The target is the DUF4189 domain-containing protein from Gordonia asplenii.

Target sequence: MNLNIKRALTGGLLAMAASGAMLVPAQASAASNHWGAISYSPSTHAWGTAINFSSAGDARYVAKDKCGQSDCQVMTLNDNCGALVRNTSTNAFWWAYAPTRTAARAQAFEFAGWNPNTVLLTSTCVGD

Starting minibinder sequence: MSEEQIIKFIERILEEMIEEKDPDIEGVKYIFKKIKKLIKKYLSKKAKKILLKKLEIYEKKLENSKDEDNEDFYSFMKKLLSLLKKALAS

Co-folded model of the target and the binder:
């Protein structure tokens, strides 16, 4: 849990919906779709993801709907990447977000203590 | 936790990095540092020899996935795999 986490957390402020529209009045700009989410059900190990949504709420809803279980929890992504890992022996799970896919995976494995029973369930980035 | 489980874990991590071709060189360095730590802490000489043979498979996968658009990443991954092989050879 080191100083690179501040970089990820600093990047977590809202971004950017505001700056997407360079051109375009009547023609709606091709909106920058800054939002995503990962959802996971601890009881069933189902999961779902969503990316490239124009609102966090929509991304969260779609990820939760794809996860499909009443106990699905949700992590929001904003112009970044997420990763979800699970220890297959204890069924604990961890997730993380970071500016890159590799960093998000590394951070999720770091939260899991690099325990060798840990498997990556999914990883995704806004912009994929 | 068995040495076989640790080797399989290391293999999954290597596969994910090679197939993704992620340009995050600092993140890849960090992951390789963690792999080296797992090897040093948990693997016997016999298990290191097993992993060393398996790394040849991943070197071939990396070579077969070489792409002109990712040449710098490929060269960096190849260097890291070579260093990992040296650490496994006693």
């Amino acid at each position: 849990m080191n100083l690179n986490i501040k970089r990820a957390l600093t990047g977590g402020l809202l971004a950017m919906a505001a700056s997407g529209a360079m051109l375009v009045p009547a023609q709606a700009s091709a909106a920058s779709n800054h939002w995503g989410a990962i959802s996971y059900s601890p009881s069933t190990h189902a999961w779902g993801t969503a990316i490239n949504f124009s609102s966090a709420g929509d991304a969260r809803y779609v990820a939760k709907d794809k996860c499909g279980q009443s106990d699905c929890q949700v992590m929001t992504l904003n112009d970044n990447c997420g990763a979800l890992v699970r220890n297959t022996s204890t069924n604990a799970f961890w997730w993380a977000y970071a500016p890159t896919r590799t960093a998000a995976r590394a951070q999720a494995f770091e939260f899991a203590g690099w325990n060798p029973n840990t498997v990556l369930l999914t990883s995704t980035c806004v912009g994929d | 936790m068995s040495e076989e489980q640790i080797i399989k874990f290391i293999e999954r991590i290597l596969e994910e990095m090679i197939e993704e071709k992620d340009p995050d060189i600092e993140g890849v360095k960090y992951i390789f540092k963690k792999i080296k730590k797992l090897i040093k802490k948990y693997l016997s000489k016999k298990a290191k020899k097993i992993l060393l043979k398996k790394l040849e498979i991943y070197e071939k996968k990396l070579e077969n996935s070489k792409d002109e658009d990712n040449e710098d990443f490929y060269s960096f991954m190849k260097k890291l795999l070579s260093l990992l092989k040296k650490a496994l050879a006693s």

Every structure and binding effect here is a computed estimate that experiments would still have to confirm.

## Mutant 1: R12Y+E20Y+V28Q

With R12Y+E20Y+V28Q, the predicted complex seems far more loosely bound than the starting design, our first reference. In that design, R12 on the binder's first helix hydrogen-bonds to the target backbone at P116 and T118. Loop residue E20 forms salt bridges with target R101 and R105, while V28, on the second helix, only grazes target T102. The mutant has no reliable pose. Losing those charged side chains could explain this, but we cannot separate the substitutions.

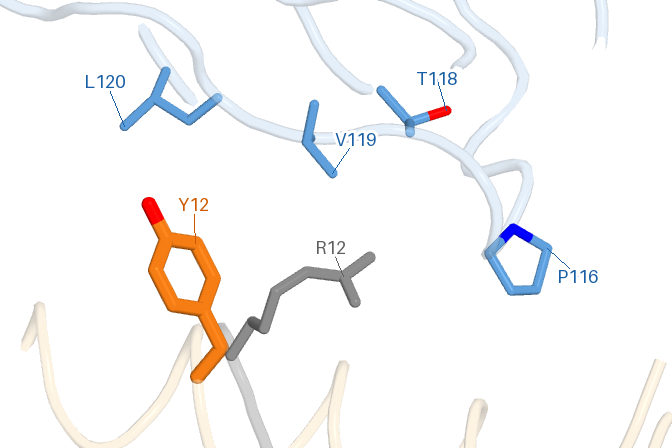
R12Y beside target P116, T118, V119 and L120, with the old side chain gray, the new one orange and target residues blue. In every panel, a dashed line is a polar contact in that particular model; some don't hold up in repeat predictions, and the text doesn't count them.

## Mutant 2: E20H

Next comes E20H, predicted to be looser than the reference. Histidine still rests against target R101 and makes a hydrogen bond to target R105, but the salt bridges are gone. A mostly neutral ring is presumably a poor replacement for a negative charge facing arginines.

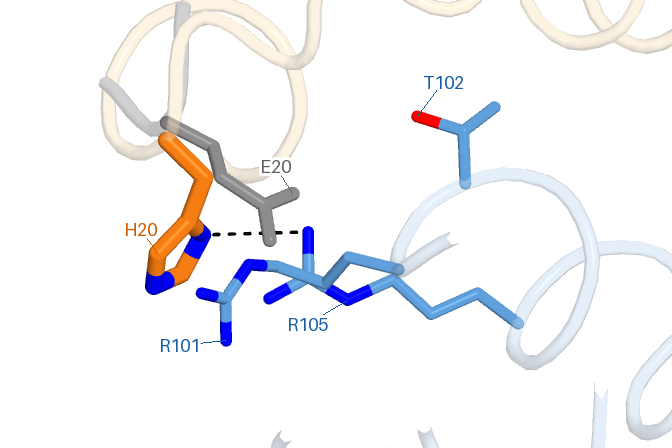
E20H with target R101, T102 and R105.

## Mutant 3: D22L

For mutant D22L, computed target binding is greatly diminished. In the binder's loop, D22 lies against target T102 and hydrogen-bonds to both its side chain and its backbone. Leucine's side chain can make no such bonds, which may matter here, though the mutant gives us no dependable pose to inspect.

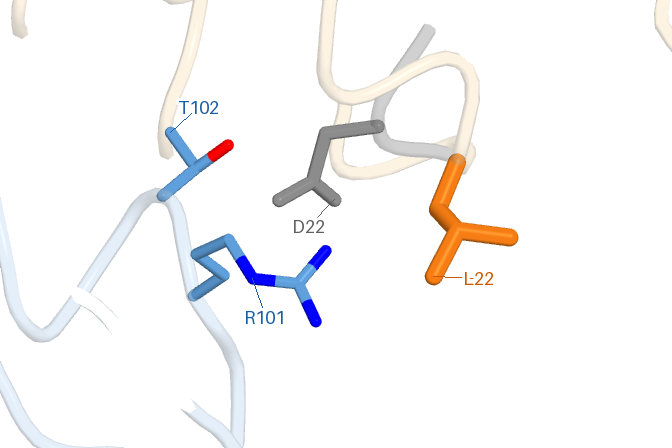
D22L laid onto the reference pose, near target R101 and T102.

## Mutant 4: M17Q+D24M+I31L

Introducing M17Q+D24M+I31L is expected to lower binding sharply. In the reference, M17 on the first helix just brushes target R105. Loop residue D24 hydrogen-bonds to target T100 and sits against T100 and T102, and I31 on the second helix nestles against target A106 and W114. The mutant cannot be placed with confidence. It alters a polar contact and a hydrophobic fit at once, so either could be responsible.

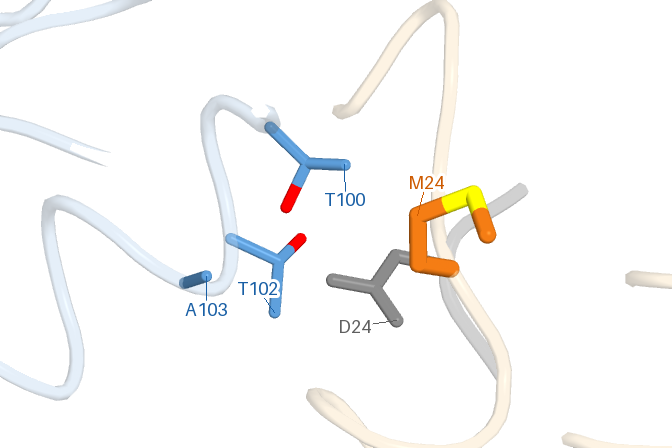
D24M laid onto the reference pose, near target T100, T102 and A103.

## Mutant 5: E20D

As far as predicted binding goes, E20D is beneficial. Aspartate keeps the salt bridges to target R101 and R105, and now lies snugly against R105 as well as R101. The charge is the same, on a side chain one carbon shorter, which may allow a closer fit with less flexibility to give up. Set beside the histidine result, this suggests that the site likes a compact acid. We carry E20D forward as the new reference.

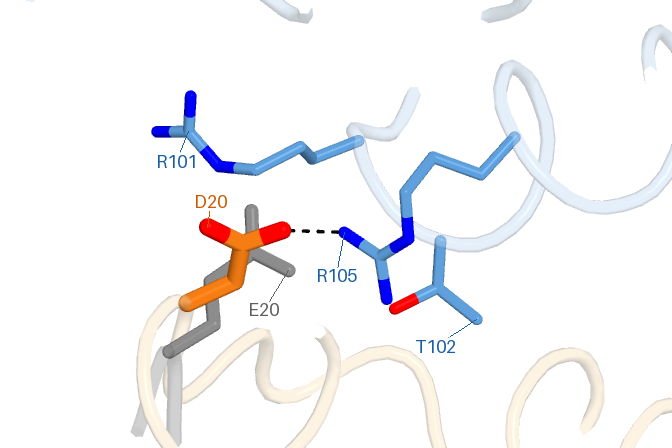
E20D with target R101, T102 and R105.

## Mutant 6: Q5N+F9N+K34L

With Q5N+F9N+K34L, the modelled complex seems much more loosely bound. Binder Q5 only skims target P116 and N117, but F9, on the same first helix, spreads its ring across target F109, W114, N115, P116 and T118. On the second helix, K34 pairs with target E110 and leans on W114. No trustworthy pose emerges for the mutant. Asparagine cannot cover a phenylalanine's surface, and leucine cannot form a salt bridge; both losses plausibly contribute.

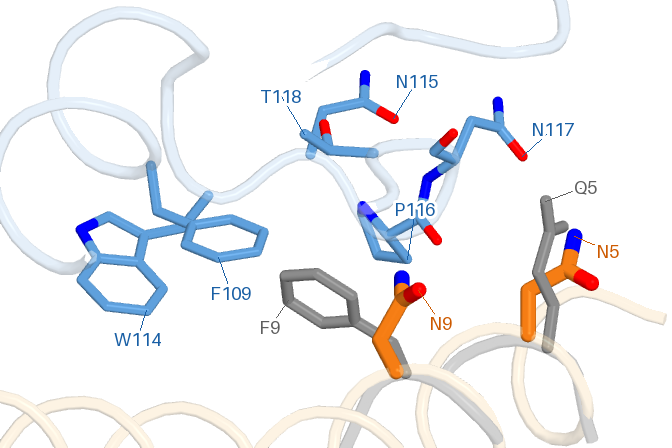
F9N and Q5N laid onto the reference pose, near target F109, W114, N115, P116, N117 and T118.

## Mutant 7: F9K+E16L+D22N

Now take F9K+E16L+D22N, predicted to be far looser than the reference. It puts a charge where the binder's ring meets the patch around target F109 and W114. It also removes the acid from E16, which lies on target L120, and from D22, which in this reference hydrogen-bonds to target T102 and the R101 backbone. The pose is too uncertain to read. Loss of F9 is a shared suspect with the previous mutant, but neither isolates it.

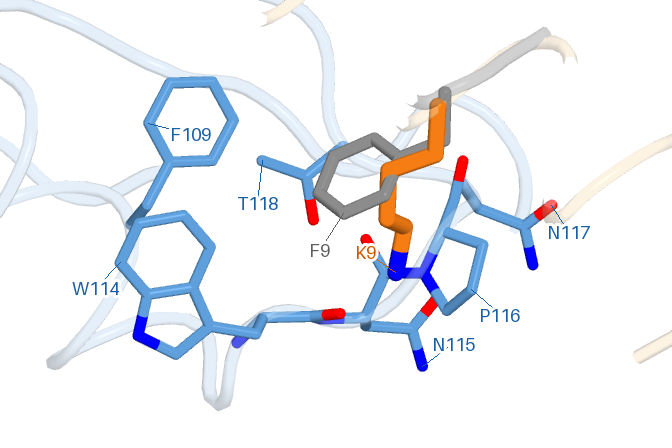
F9K laid onto the reference pose, near target F109, W114, N115, P116, N117 and T118.

## Mutant 8: D24N

In mutant D24N, predicted target binding is strongly diminished. Yet asparagine touches and hydrogen-bonds to target T100 just as the loop's aspartate does, so the contacts do not explain the drop. The negative charge may matter near this arginine-bearing part of the target, or it may help shape the binder's loop.

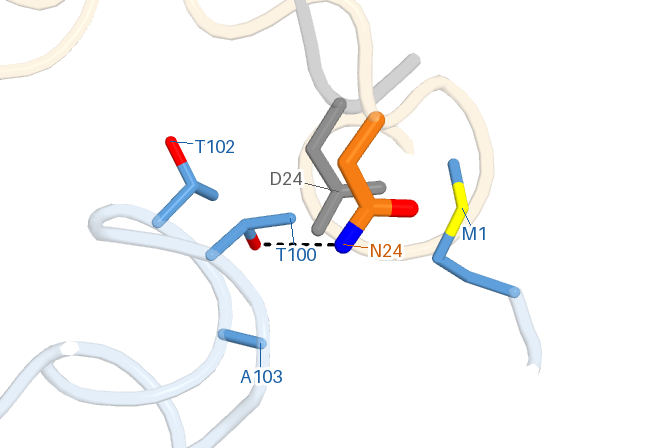
D24N with target M1, T100, T102 and A103.

## Mutant 9: Q5K+D24I+S44D

Introducing Q5K+D24I+S44D is predicted to lower binding a great deal. Binder Q5 is at the fringe of the interface, and S44, in a loop, has no lasting contact with the target. Isoleucine at 24 gives up both the charge and the side-chain hydrogen bond to target T100. We have no reliable pose, but the D24N result makes position 24 the likeliest cause.

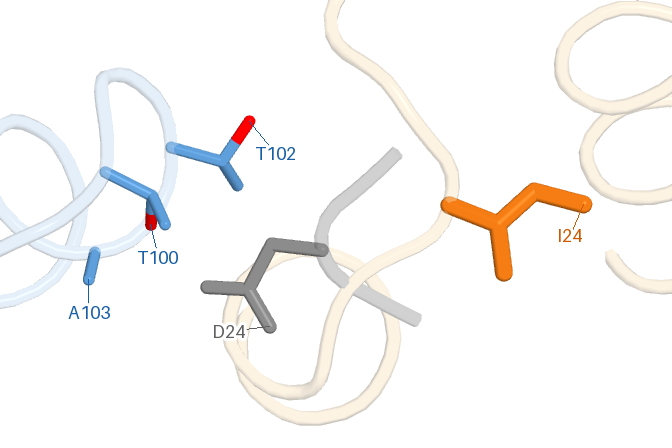
D24I with target T100, T102 and A103.

## Mutant 10: D22L

As far as computed binding goes, D22L is highly detrimental, this time on the reference carrying E20D. Now we can see a pose: leucine only grazes target T102, and the hydrogen bonds to T102 and the R101 backbone vanish. Binder D24 picks up contact with T102, apparently too little to compensate.

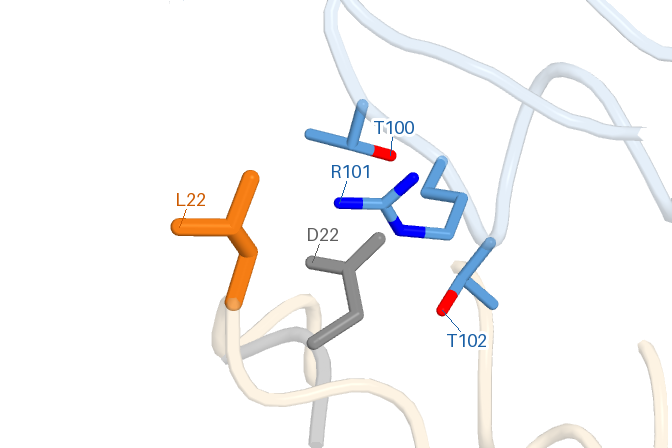
D22L with target T100, R101 and T102.

## Mutant 11: L38R

With L38R, the predicted complex seems more loosely bound. On the binder's second helix, L38 has only a glancing contact with target W114. Arginine lies against W114 and hydrogen-bonds to the target backbone at G113 and W114, while binder F9 loses touch with target T118. Perhaps the longer side chain disturbs the neighbouring fit, or its charge is costly to bury. Notice that added hydrogen bonds need not improve a design.

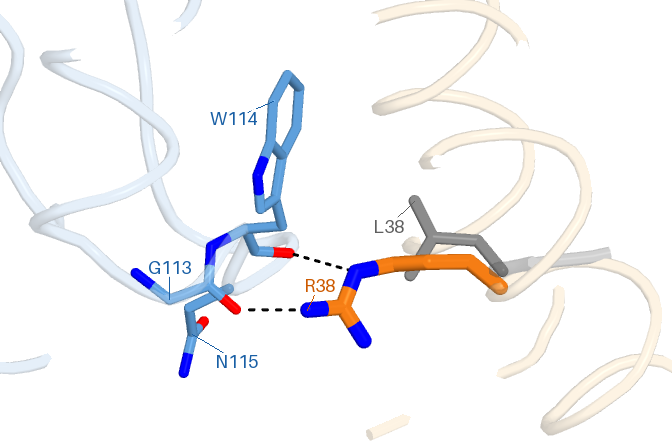
L38R with target G113, W114 and N115.

## Mutant 12: I13M+M17E+D22M

I13M+M17E+D22M is probably indistinguishable from the reference in predicted binding. On the first helix, M13 reaches target F109 as well as W114, and E17 gains a salt bridge to target R105 and a hydrogen bond to T102. M22 gives up the aspartate's hydrogen bonds and rests on target C125.

Elsewhere, binder D20 gains a hydrogen bond to target T102, and binder Y30 meets target W114 as I31 leaves it. So D22 can be replaced in this setting, possibly because the new acid at 17 takes over its role. We keep the existing reference.

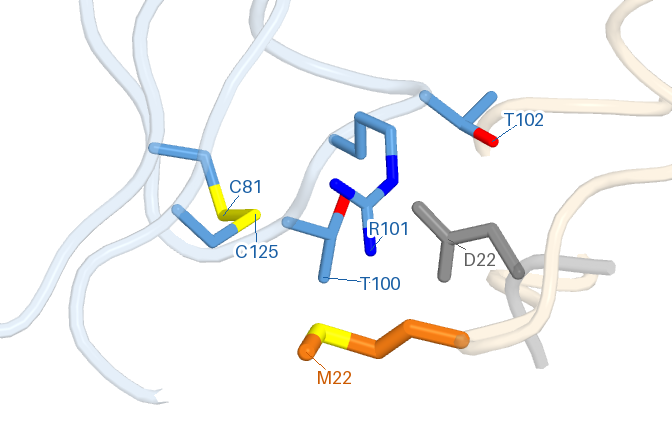
D22M with target C81, T100, R101, T102 and C125.

## Mutant 13: Q5E+V28A+K53E

For mutant Q5E+V28A+K53E, modelled target binding is preserved. Binder E5 just brushes target P116, A28 skims target T102 as valine does, and position 53, on the third helix, makes no stable contact with either side chain. Binder F9 loses contact with target N115 at no evident cost. These peripheral positions seem tolerant, and the reference stays.

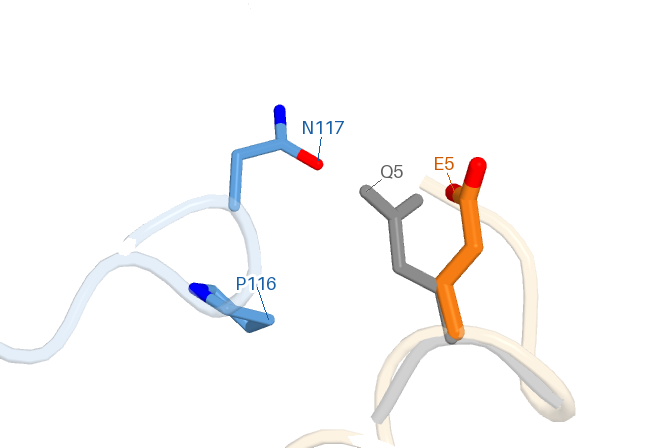
Q5E with target P116 and N117.

## Mutant 14: D22I

Introducing D22I is expected to lower binding steeply. Isoleucine holds no steady contact with the target, so the aspartate's bonds to target T102 and the R101 backbone are lost. Binder E16 gains contact with target R105, and D20 a hydrogen bond to T102, without making up the difference. As with leucine, a hydrophobic replacement seems costly when no other substitution compensates.

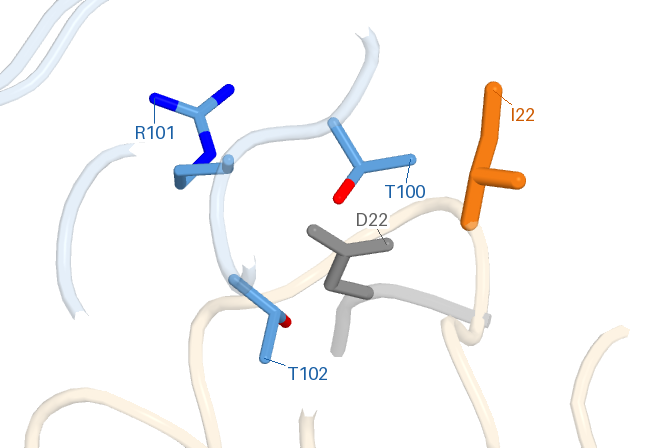
D22I with target T100, R101 and T102.

## Mutant 15: M17F+G27T+I35F

As far as predicted binding goes, M17F+G27T+I35F is beneficial. On the second helix, G27 hardly reaches target T102, whereas threonine fits against T102 and A103. F17 only grazes target T102, where methionine grazed R105, and position 35, also on the second helix, has no steady target contact before or after. Meanwhile, binder I13 gains contact with target F109, E16 with R105, and Y30 with E110, although D22 loses its hydrogen bonds.

Threonine may fill a gap, and the phenylalanines may adjust how the binder's helices sit, but none can take the credit alone. All three go into the new reference.

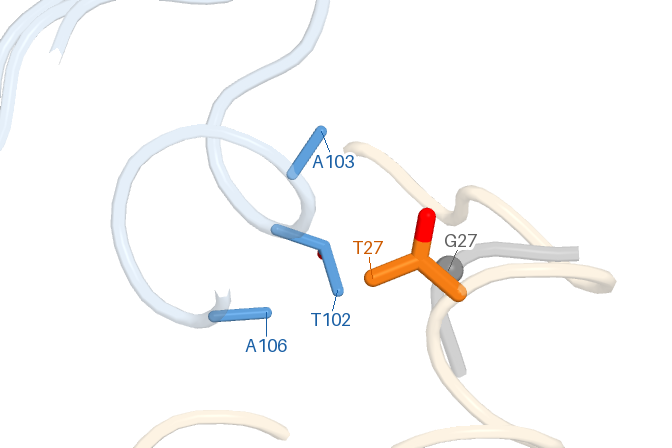
G27T with target T102, A103 and A106.

## Mutant 16: I13V+E16L+Y30F

With I13V+E16L+Y30F, the computed complex seems more loosely bound. The smaller V13 keeps target F109 but loses W114. L16 still lies on target R105 and L120, without the salt bridge that E16 makes to R105 in this reference. On the second helix, F30 touches target E110 but lacks the tyrosine hydroxyl that hydrogen-bonds to it. Binder F9 also loses target N115, and D20 its salt bridge to R101. The decline may be the sum of these losses.

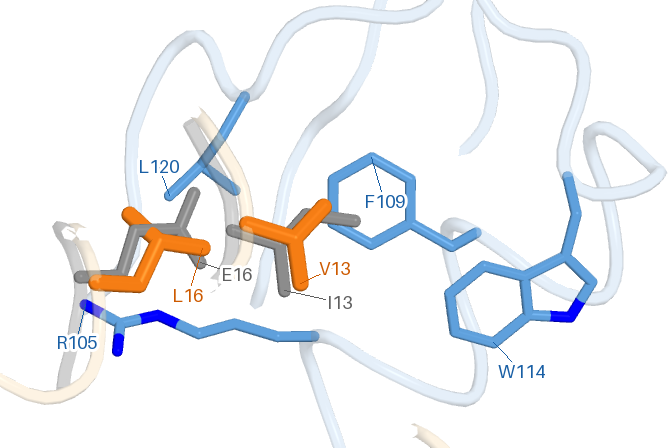
E16L and I13V with target R105, F109, W114 and L120.

## Mutant 17: Q5K

Q5K is predicted to bind about as tightly as the reference. Here binder Q5 hydrogen-bonds to target N117, and lysine does the same. Either long polar side chain seems to suit this edge of the interface, so we retain glutamine.

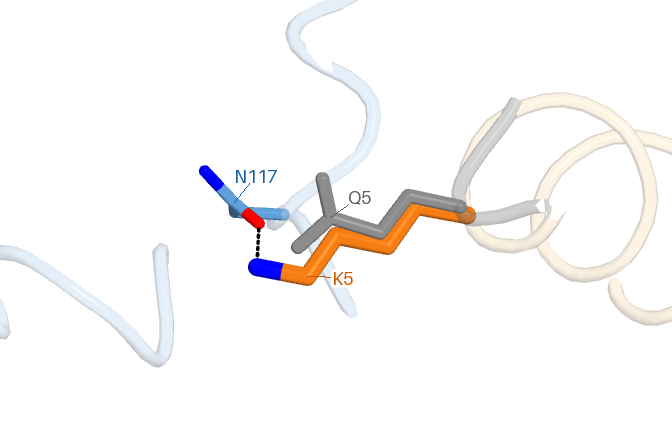
Q5K with target N117.

## What the target wants

The best design overall is mutant 15, carrying M17F+E20D+G27T+I35F. It is predicted to bind far better than the starting design, with a confidently modelled interface.

Final sequence: MSEEQIIKFIERILEEFIEDKDPDIETVKYIFKKFKKLIKKYLSKKAKKILLKKLEIYEKKLENSKDEDNEDFYSFMKKLLSLLKKALAS

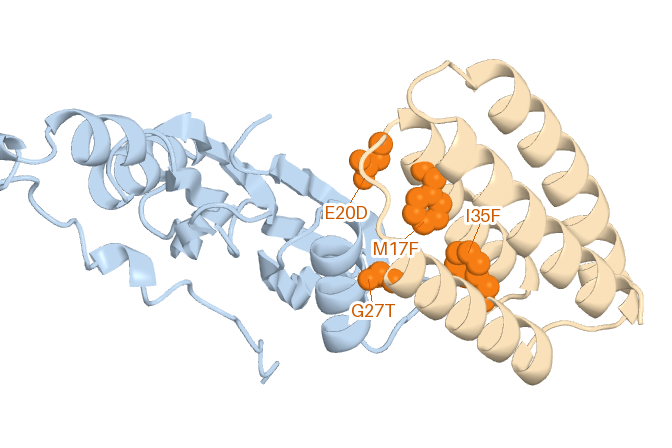
The final complex, with the target pale blue, the binder pale orange and side chains that differ from the start as orange spheres.

The predictions favor hydrophobic cover over target F109, W114 and P116. The binder supplies it with an aromatic ring at 9 and aliphatic side chains at 13 and 31, while M1 and I6 rest on P116. Around that patch, they favor keeping R12 for the target backbone, and Y30 and K34 for target E110. These assignments rest on modelled contacts and combined substitutions, so each is tentative.

Near target T100 to R105, the predictions favor acids: aspartate at 20 facing R101 and R105, glutamate at 16 beside R105, and aspartate at 24 on T100, where even asparagine fares badly. D22 is worth keeping, although it makes no steady contact in the final design and its role seems to depend on its neighbours. They also favor threonine at 27, against target T102 and A103, together with phenylalanines at 17 and 35.

Binder positions 5, 28 and 53 appear to allow some freedom. The predictions argue against neutralizing the acids at 20 and 24, putting leucine or isoleucine alone at 22, replacing F9 with a polar side chain, or placing arginine at 38.